An antibody Fv against ribosomal protein bS20

An arginine projects from a helix of bS20, a small ribosomal subunit protein from Chlamydiaceae, with lysines and other arginines around it. This positively charged surface is the target of an antibody Fv, altered here in steps, each made on the running best. All structures and outcomes are computed predictions, untested by experiment.

Target: MAPRKPSKKVGPQKRPSAEKRVITSKKKQLRNQSFKSRVKTTLKKFELAVQSGDVASISAGLSSVYSIADKAVKRGIFKKGKADRVKARASGRACPTA

Starting design: VH: QVQLVQSGAEVKKPGASVKVSCKGSGYSLEDFYTHWVRQAPGQRLEWIGEIDYFFDLTYYNQKFKGRVTLTVDISASTAYMELSSLRSEDTAVYYCAREEDDDTPYSYIDVWGQGTLVTVSS VL: DVVMTQSPLSLPVTPGEPASISCRSSQSLVNVYGTNMLNWYLQKPGQSPQLLIYGASKLASGVPDRFSGSGSGTDFTLKISRVEAEDVGVYYCMQSFNPPYTFGQGTKVEIK

Computed backbone of the complex, before any changes:
């Protein structure tokens, strides 16, 4: 499952304190919650566009999904593979199946 | 250890509802898609739906339109599938399953629950 | 819905011999990243399905390398280079390209 071996720890190393890591995590969590809501809204709007069948709305919505997924990677909310999976699923839904 | 443990077997009458639970451990259900799949005796596997709790998005197989509801209780680390208006043809083993959240563009189920037999008989 | 068709549906094998299972989809399973959204599962007697292959050809963690997958678009193949007794069960292909996700009929592999 884990493709990367744990890093070796040899001797004393400089590390952030436990308190510092907790503070940083809380700040990231709060910012991520606001951005997460934006991602959710974008995906829901895209789904509505697909249901409407309007080609222009679908195309615009798909572009928005790509944009927000890429921003999520830059913010550390998504790994690249997760973002690619979100985009691939949206692309499949934007194209009618037979 | 990533593990999915499902509730026990159920016997139901036609017209009733069933709610199957699926407790996940070793990972956060919030970050993964949870799938539900069933297998009637001697039949192929049949996808019921998926839930993405993180984005509050649920997709259903249209075959089950209006009869299936998927939910997640994050505080209990448990996913649920409820199937209503049961018929004898709903007799099957019901599985929950996790879609791997690897850093890849692939979509595949990597971990399955043990299955829950639901028998619908008069 | 994407229809998945497996052949053969029954495959009696002798241990040590190779086995090959075909899966065909009613439409292309290639996504926008050029990857084939086709997965293979084995369901051993009395067990839940287990993942063997994802993305048509990628071996899942812990799966012996006697298993391999190939194919693209609409035609896919699972091969077992030398069948062992523990390989008996029903093999399913599954498309994860577009909902509803669908499975093949299954191929029952058994020792003859």

Binder residues carry H: or L: for the heavy or light chain, and target residues have no prefix. Numbering is sequential along each chain.

At the start, H:Glu50, H:Glu99 and H:Asp101 form salt bridges with Arg85, Arg89 or both. In CDR-H2, H:Phe54 rests on Lys36, while H:Phe55 covers Val39, Leu43 and Phe78. CDR-L1 lies along the helix around Ala88.

Under L:Tyr33Phe, predicted affinity for the target goes up. This CDR-L1 ring loses its hydroxyl and its hydrogen bond to Asp84, but still lies against Asp84, Lys87 and Ala88. The bond appears dispensable, perhaps because it scarcely repays the cost of shedding water. The variant becomes the running best.

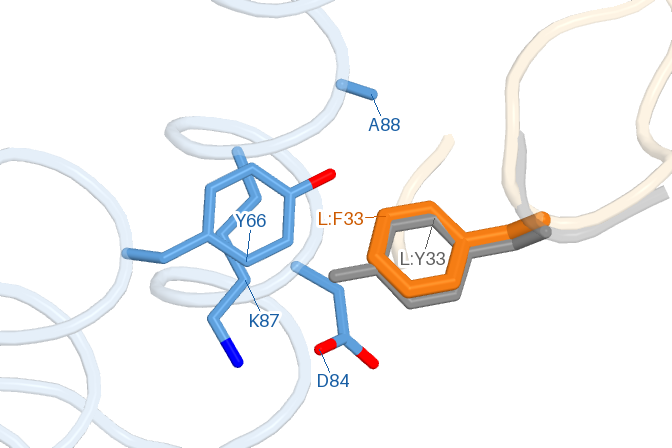
L:Tyr33Phe beside Asp84, Lys87 and Ala88, with the old side chain gray, the new one orange and target residues blue. Only one of the repeated predictions is pictured each time, with dashes for its possible hydrogen bonds; the text counts only contacts that most of the models share.

For H:Asp102Ala, the computed call is no difference. The CDR-H3 aspartate hydrogen-bonds to Arg85 through its backbone, whereas alanine only grazes it, and the backbone bond from H:Thr104 also goes. Neither bond seems decisive. The swap is not kept.

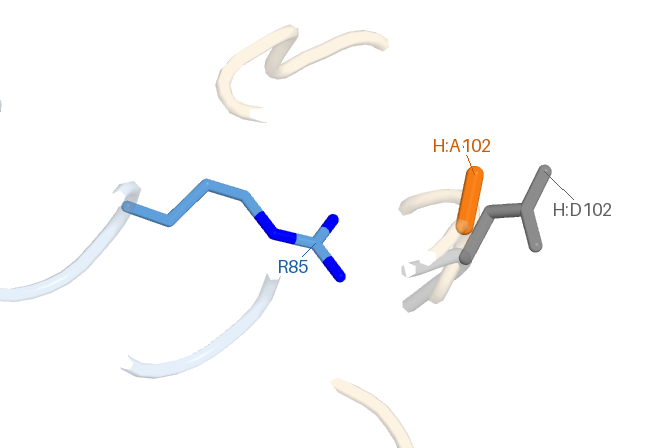
H:Asp102Ala beside Arg85.

In models of the complex, the H:Phe54Trp/L:Phe33Leu variant binds less favorably than the running best. Tryptophan stays on Lys36 and trades Ile77 for Val39, while leucine keeps Asp84 and Ala88 but loses Lys87. Added bulk in CDR-H2 or reduced coverage by CDR-L1 could be responsible. Both swaps are dropped.

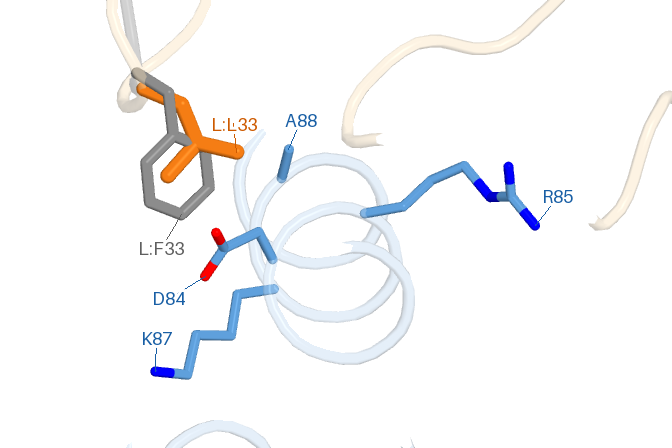
L:Phe33Leu beside Asp84, Arg85, Lys87 and Ala88.

Predicted binding after H:Phe54Ala/L:Asn98Glu is far worse than that of the running best. Alanine removes the ring that rests on Lys36 and Ile77, and glutamate puts a charge where CDR-L3 brushes Gly92 and Arg93. The variant cannot be placed reliably on the target, so no new contacts explain the loss, and it is discarded.

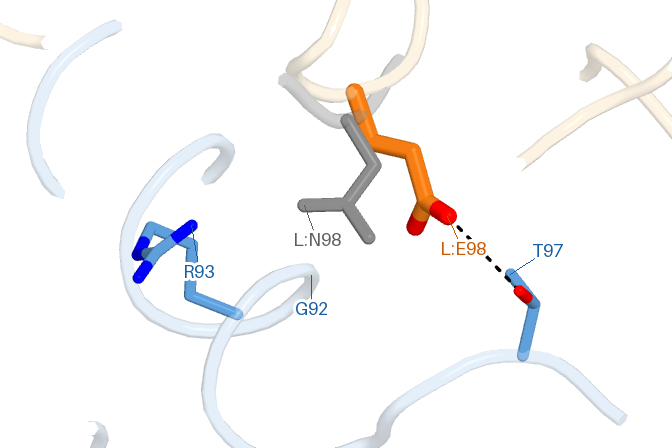
L:Asn98Glu near Gly92, Arg93 and Thr97.

When H:Phe55Ile/L:Phe33Asn is introduced, modelled binding is essentially unchanged. Isoleucine keeps Val39 and Phe78 but loses Leu43. Asparagine hydrogen-bonds to Asp84 while giving up Lys87 and Ala88. Elsewhere, H:Tyr33 engages Lys82 and Arg85, and H:Glu50 replaces H:Asp101 in a salt bridge to Arg85. Gains and losses may cancel, and the running best stands.

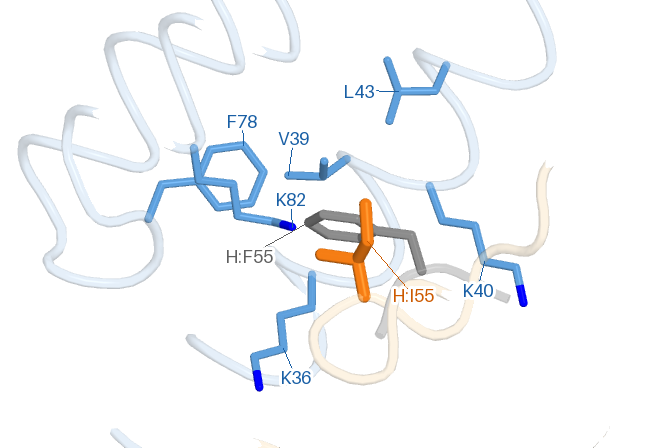
H:Phe55Ile among Val39, Leu43, Phe78 and nearby lysines.

The predicted interface for H:Asp101Glu/H:Tyr106Asp is far worse than that of the running best. In CDR-H3, H:Asp101 bridges Lys82 and Arg85, while H:Tyr106 only skims Arg85. The variant has no dependable pose and is set aside. The longer acid or the missing ring may disturb the loop; extra negative charge alone evidently does not suffice.

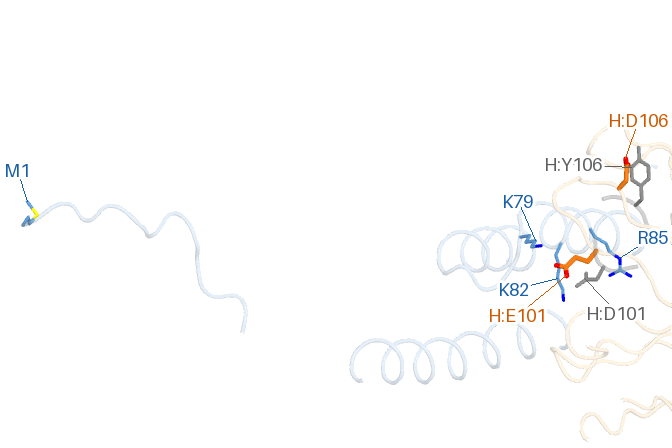
H:Asp101Glu/H:Tyr106Asp near Lys79, Lys82 and Arg85.

Under H:Leu57Gln, predicted affinity falls sharply. The CDR-H2 leucine lies against Leu43 and Lys44, and with glutamine the binder's placement becomes uncertain. This lone swap suggests that a polar amide cannot replace hydrocarbon packed against a leucine and a lysine's stem. Leucine stays.

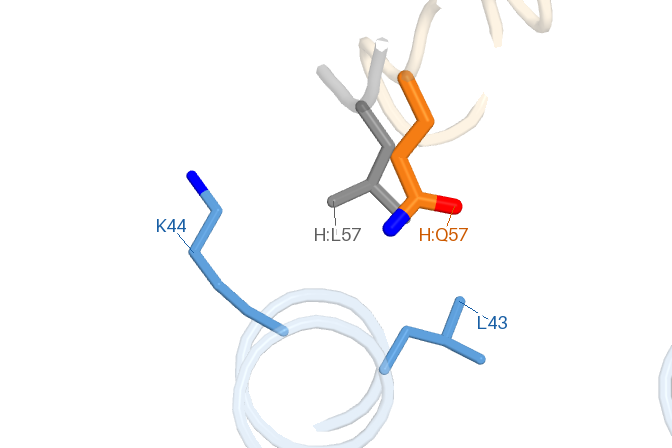
H:Leu57Gln beside Leu43 and Lys44.

For H:Phe54Asp/L:Pro99Leu, the computed call is far better. Aspartate replaces ring packing on Lys36 and Ile77 with a salt bridge to Lys36. In CDR-L3, leucine leans on Arg89, whereas proline meets Arg93. The pose shifts: H:Tyr33 gains hydrogen bonds to Lys82 and Arg85, while H:Asp101 and H:Thr104 lose their bonds to Arg85. Charge pairing, new packing and the shift may all contribute, so neither swap earns sole credit. Both enter the running best.

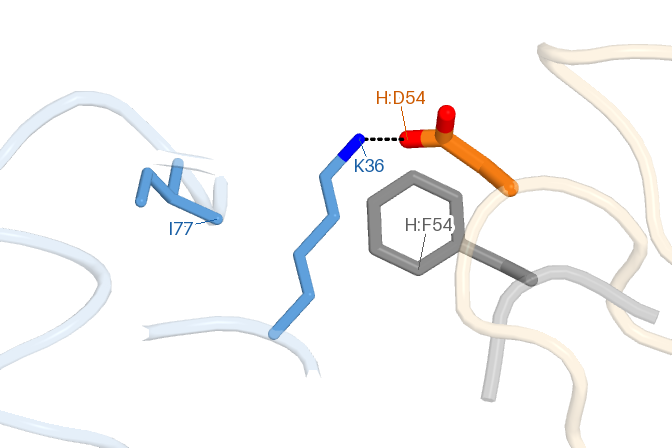
H:Phe54Asp beside Lys36 and Ile77.

In the modelled complex, the H:Leu57Thr/H:Asp102Ile variant binds less favorably than the running best. The shorter threonine loses leucine's hold on Lys40 and Leu43. Isoleucine gives up a hydrogen bond to the Gly81 backbone and scarcely reaches Lys79. The result fits a need for nonpolar reach at H:57, though either swap could be at fault. Neither is retained.

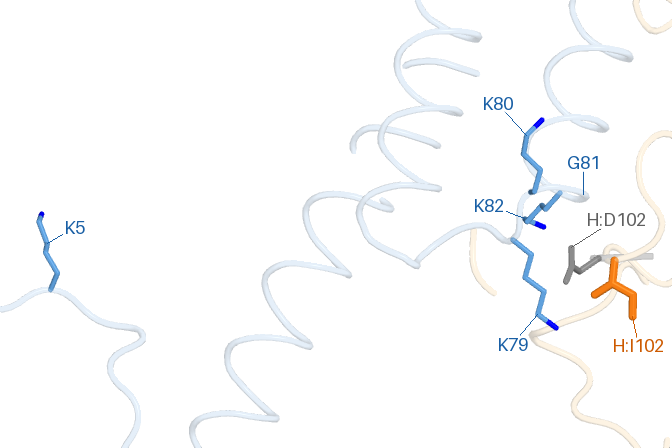
H:Asp102Ile near Lys79, Lys80, Gly81 and Lys82.

Expected binding after H:Glu50Gln/H:Asp103Trp is far worse than that of the running best. Glutamine reduces the CDR-H2 salt bridges with Arg85 and Arg89 to a hydrogen bond with Arg89, and H:Tyr33 loses Lys82 and Arg85. Tryptophan reaches Lys5 and Lys80 from a position with no steady partner, but this probably cannot offset the central losses. The pair is dropped.

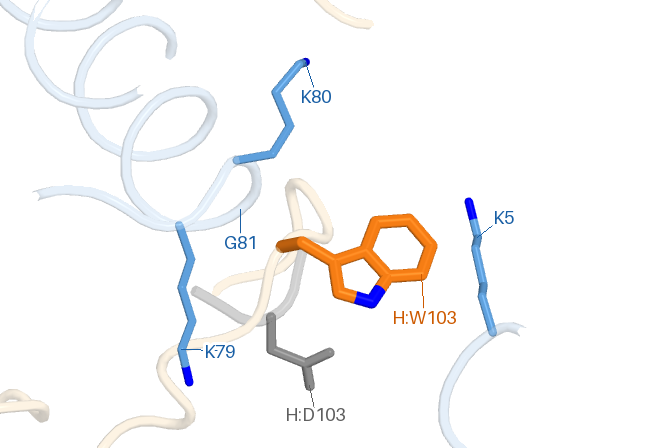
H:Asp103Trp near Lys5 and Lys80, with the old binder laid onto the new pose.

When L:Val32Asn/L:Phe33His is introduced, predicted binding is greatly weakened. Valine's packing on Ala88 and Ser91 gives way to a faint contact with Asp84, and histidine meets Lys80 instead of Asp84, Lys87 and Ala88 as the pose shifts. Together, these more polar side chains seem poorly suited to the surface around Ala88. The running best is unchanged.

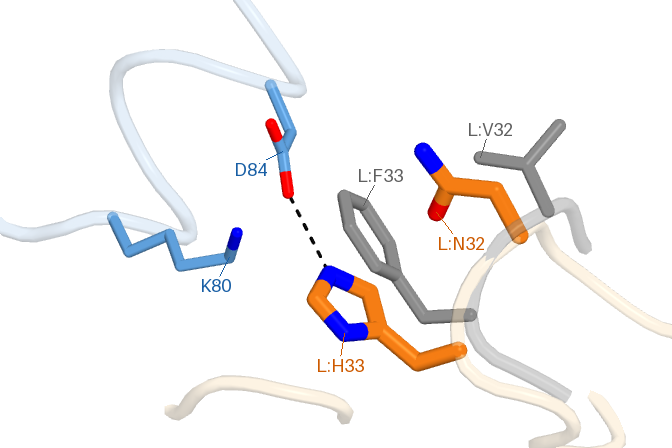
L:Val32Asn/L:Phe33His near Lys80 and Asp84, with the old binder laid onto the new pose.

The predicted interface for H:Phe55Ile/H:Ser107Asp is better than that of the running best. In CDR-H3, aspartate turns serine's hydrogen bond with Arg85 into a salt bridge. Isoleucine keeps Lys36 and Phe78 but releases Val39, Ile77 and Lys82, and H:Asp54 now pairs with Lys82 too. The new salt bridges plausibly outweigh the hydrogen bonds that H:Tyr33 and L:Tyr101 lose to Arg85, although the two swaps' effects cannot be separated. Both are carried forward.

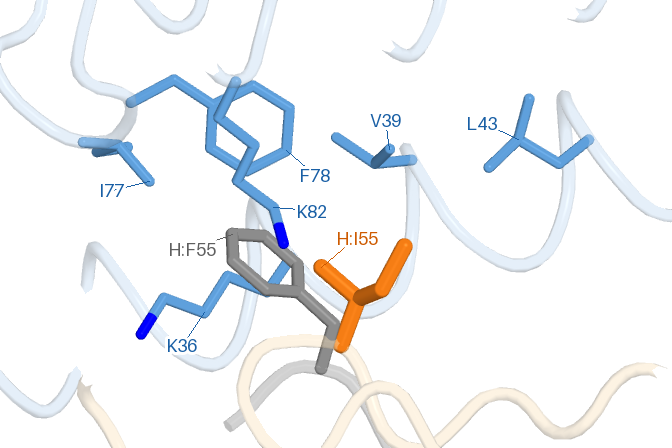
H:Phe55Ile among Lys36, Val39, Ile77, Phe78 and Lys82.

Under H:Asp56Gln/L:Tyr101Asp, computed affinity goes down. Glutamine keeps a backbone hydrogen bond to Lys40 but forfeits the salt bridge. In CDR-L3, aspartate converts tyrosine's hydrogen bond with Arg89 into a salt bridge, while L:Val32 slips off Ala88. Another acid at Arg89, already paired with H:Glu50, may be worth less than the one taken from Lys40. Neither swap is kept.

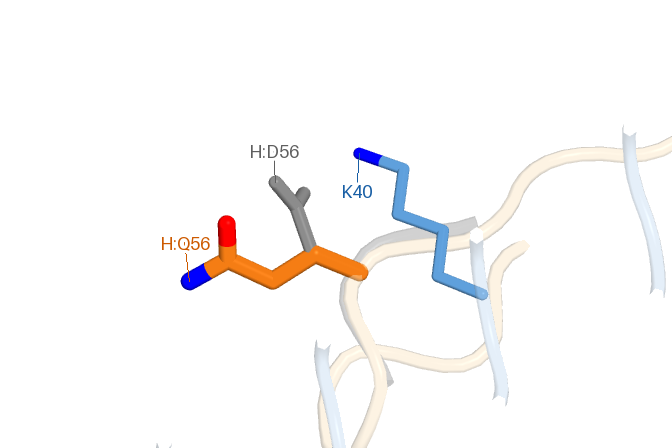
H:Asp56Gln beside Lys40.

For H:Tyr59Asp/H:Asp102Ser, the predicted call is no difference. The CDR-H2 tyrosine only brushes Leu43 and Arg89, and its replacement finds no lasting partner. Serine skims Lys79, Gly81 and Lys82 much as aspartate does. Both positions appear peripheral in this pose, and the running best stands.

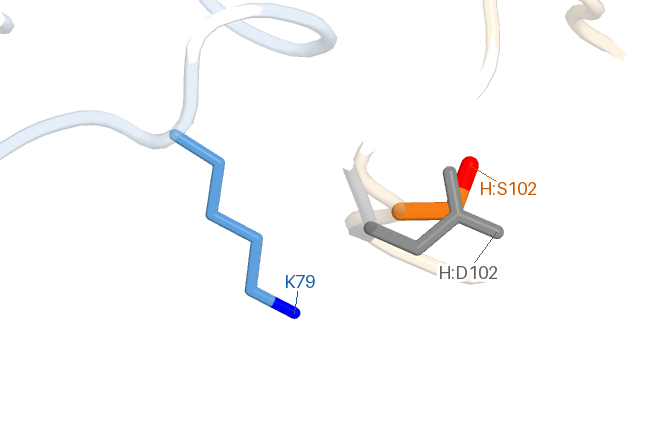
H:Asp102Ser beside Lys79.

In models of the complex, the H:Tyr33Asp/H:Asp103Thr variant binds far less favorably than the running best. The CDR-H1 aspartate gains a salt bridge to Arg85 but sacrifices tyrosine's packing there and its hydrogen bond to Lys82. Threonine loses a bond to the Lys80 backbone, and H:Asp54 and H:Ile55 also lose some packing. The ring may supply a fit that charge cannot replace, though the second swap clouds that inference. The pair is rejected.

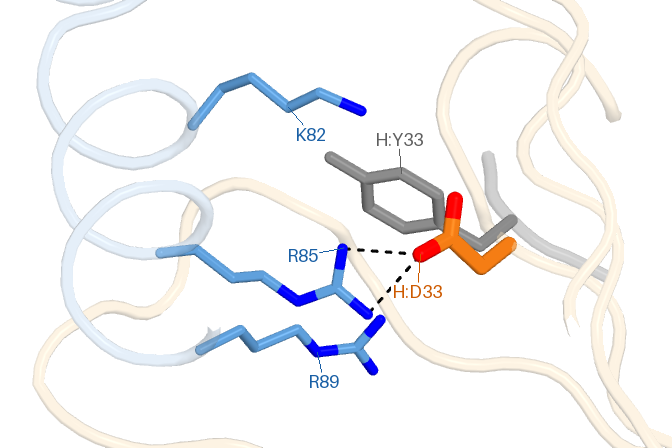
H:Tyr33Asp beside Lys82, Arg85 and Arg89.

The best design overall carries L:Tyr33Phe, H:Phe54Asp/L:Pro99Leu and H:Phe55Ile/H:Ser107Asp. It is predicted to bind far better than the start, with a confidently modelled interface.

Final design: VH: QVQLVQSGAEVKKPGASVKVSCKGSGYSLEDFYTHWVRQAPGQRLEWIGEIDYDIDLTYYNQKFKGRVTLTVDISASTAYMELSSLRSEDTAVYYCAREEDDDTPYDYIDVWGQGTLVTVSS VL: DVVMTQSPLSLPVTPGEPASISCRSSQSLVNVFGTNMLNWYLQKPGQSPQLLIYGASKLASGVPDRFSGSGSGTDFTLKISRVEAEDVGVYYCMQSFNLPYTFGQGTKVEIK

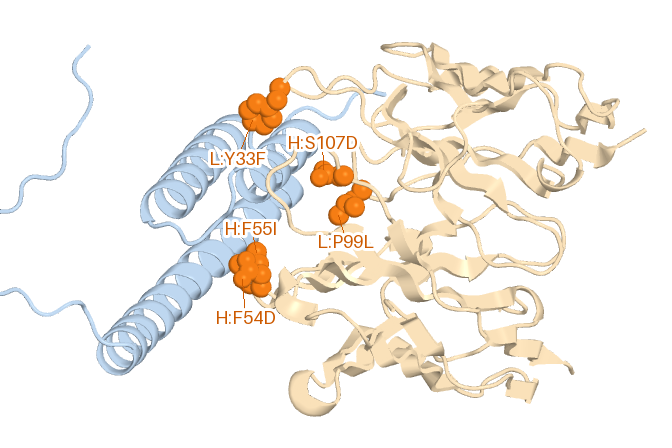
The final complex, with the target pale blue, the binder pale orange and side chains that differ from the start as orange spheres.

The predictions favor acids placed directly against the target's basic side chains: H:Glu50 at Arg85 and Arg89, H:Glu99 and H:Asp107 at Arg85, H:Asp54 at Lys36 and Lys82, H:Asp52 and H:Asp101 at Lys82, and H:Asp56 at Lys40. Around these they favor aromatic and aliphatic packing: H:Tyr33 on Arg85, H:Ile55 on Phe78, H:Leu57 on Leu43, L:Leu99 on Arg89, and L:Val32 with L:Phe33 over Ala88. H:59 and H:102 appear more tolerant.

The clearest thing to avoid is a polar replacement for H:Leu57. Paired swaps also argue against neutralizing H:Glu50 or H:Asp56, making both L:Val32 and L:Phe33 polar, or trading H:Tyr33 for another acid. On this basic surface, the predictions favor negative charge where it finds a partner and preserves the packing that seats the binder.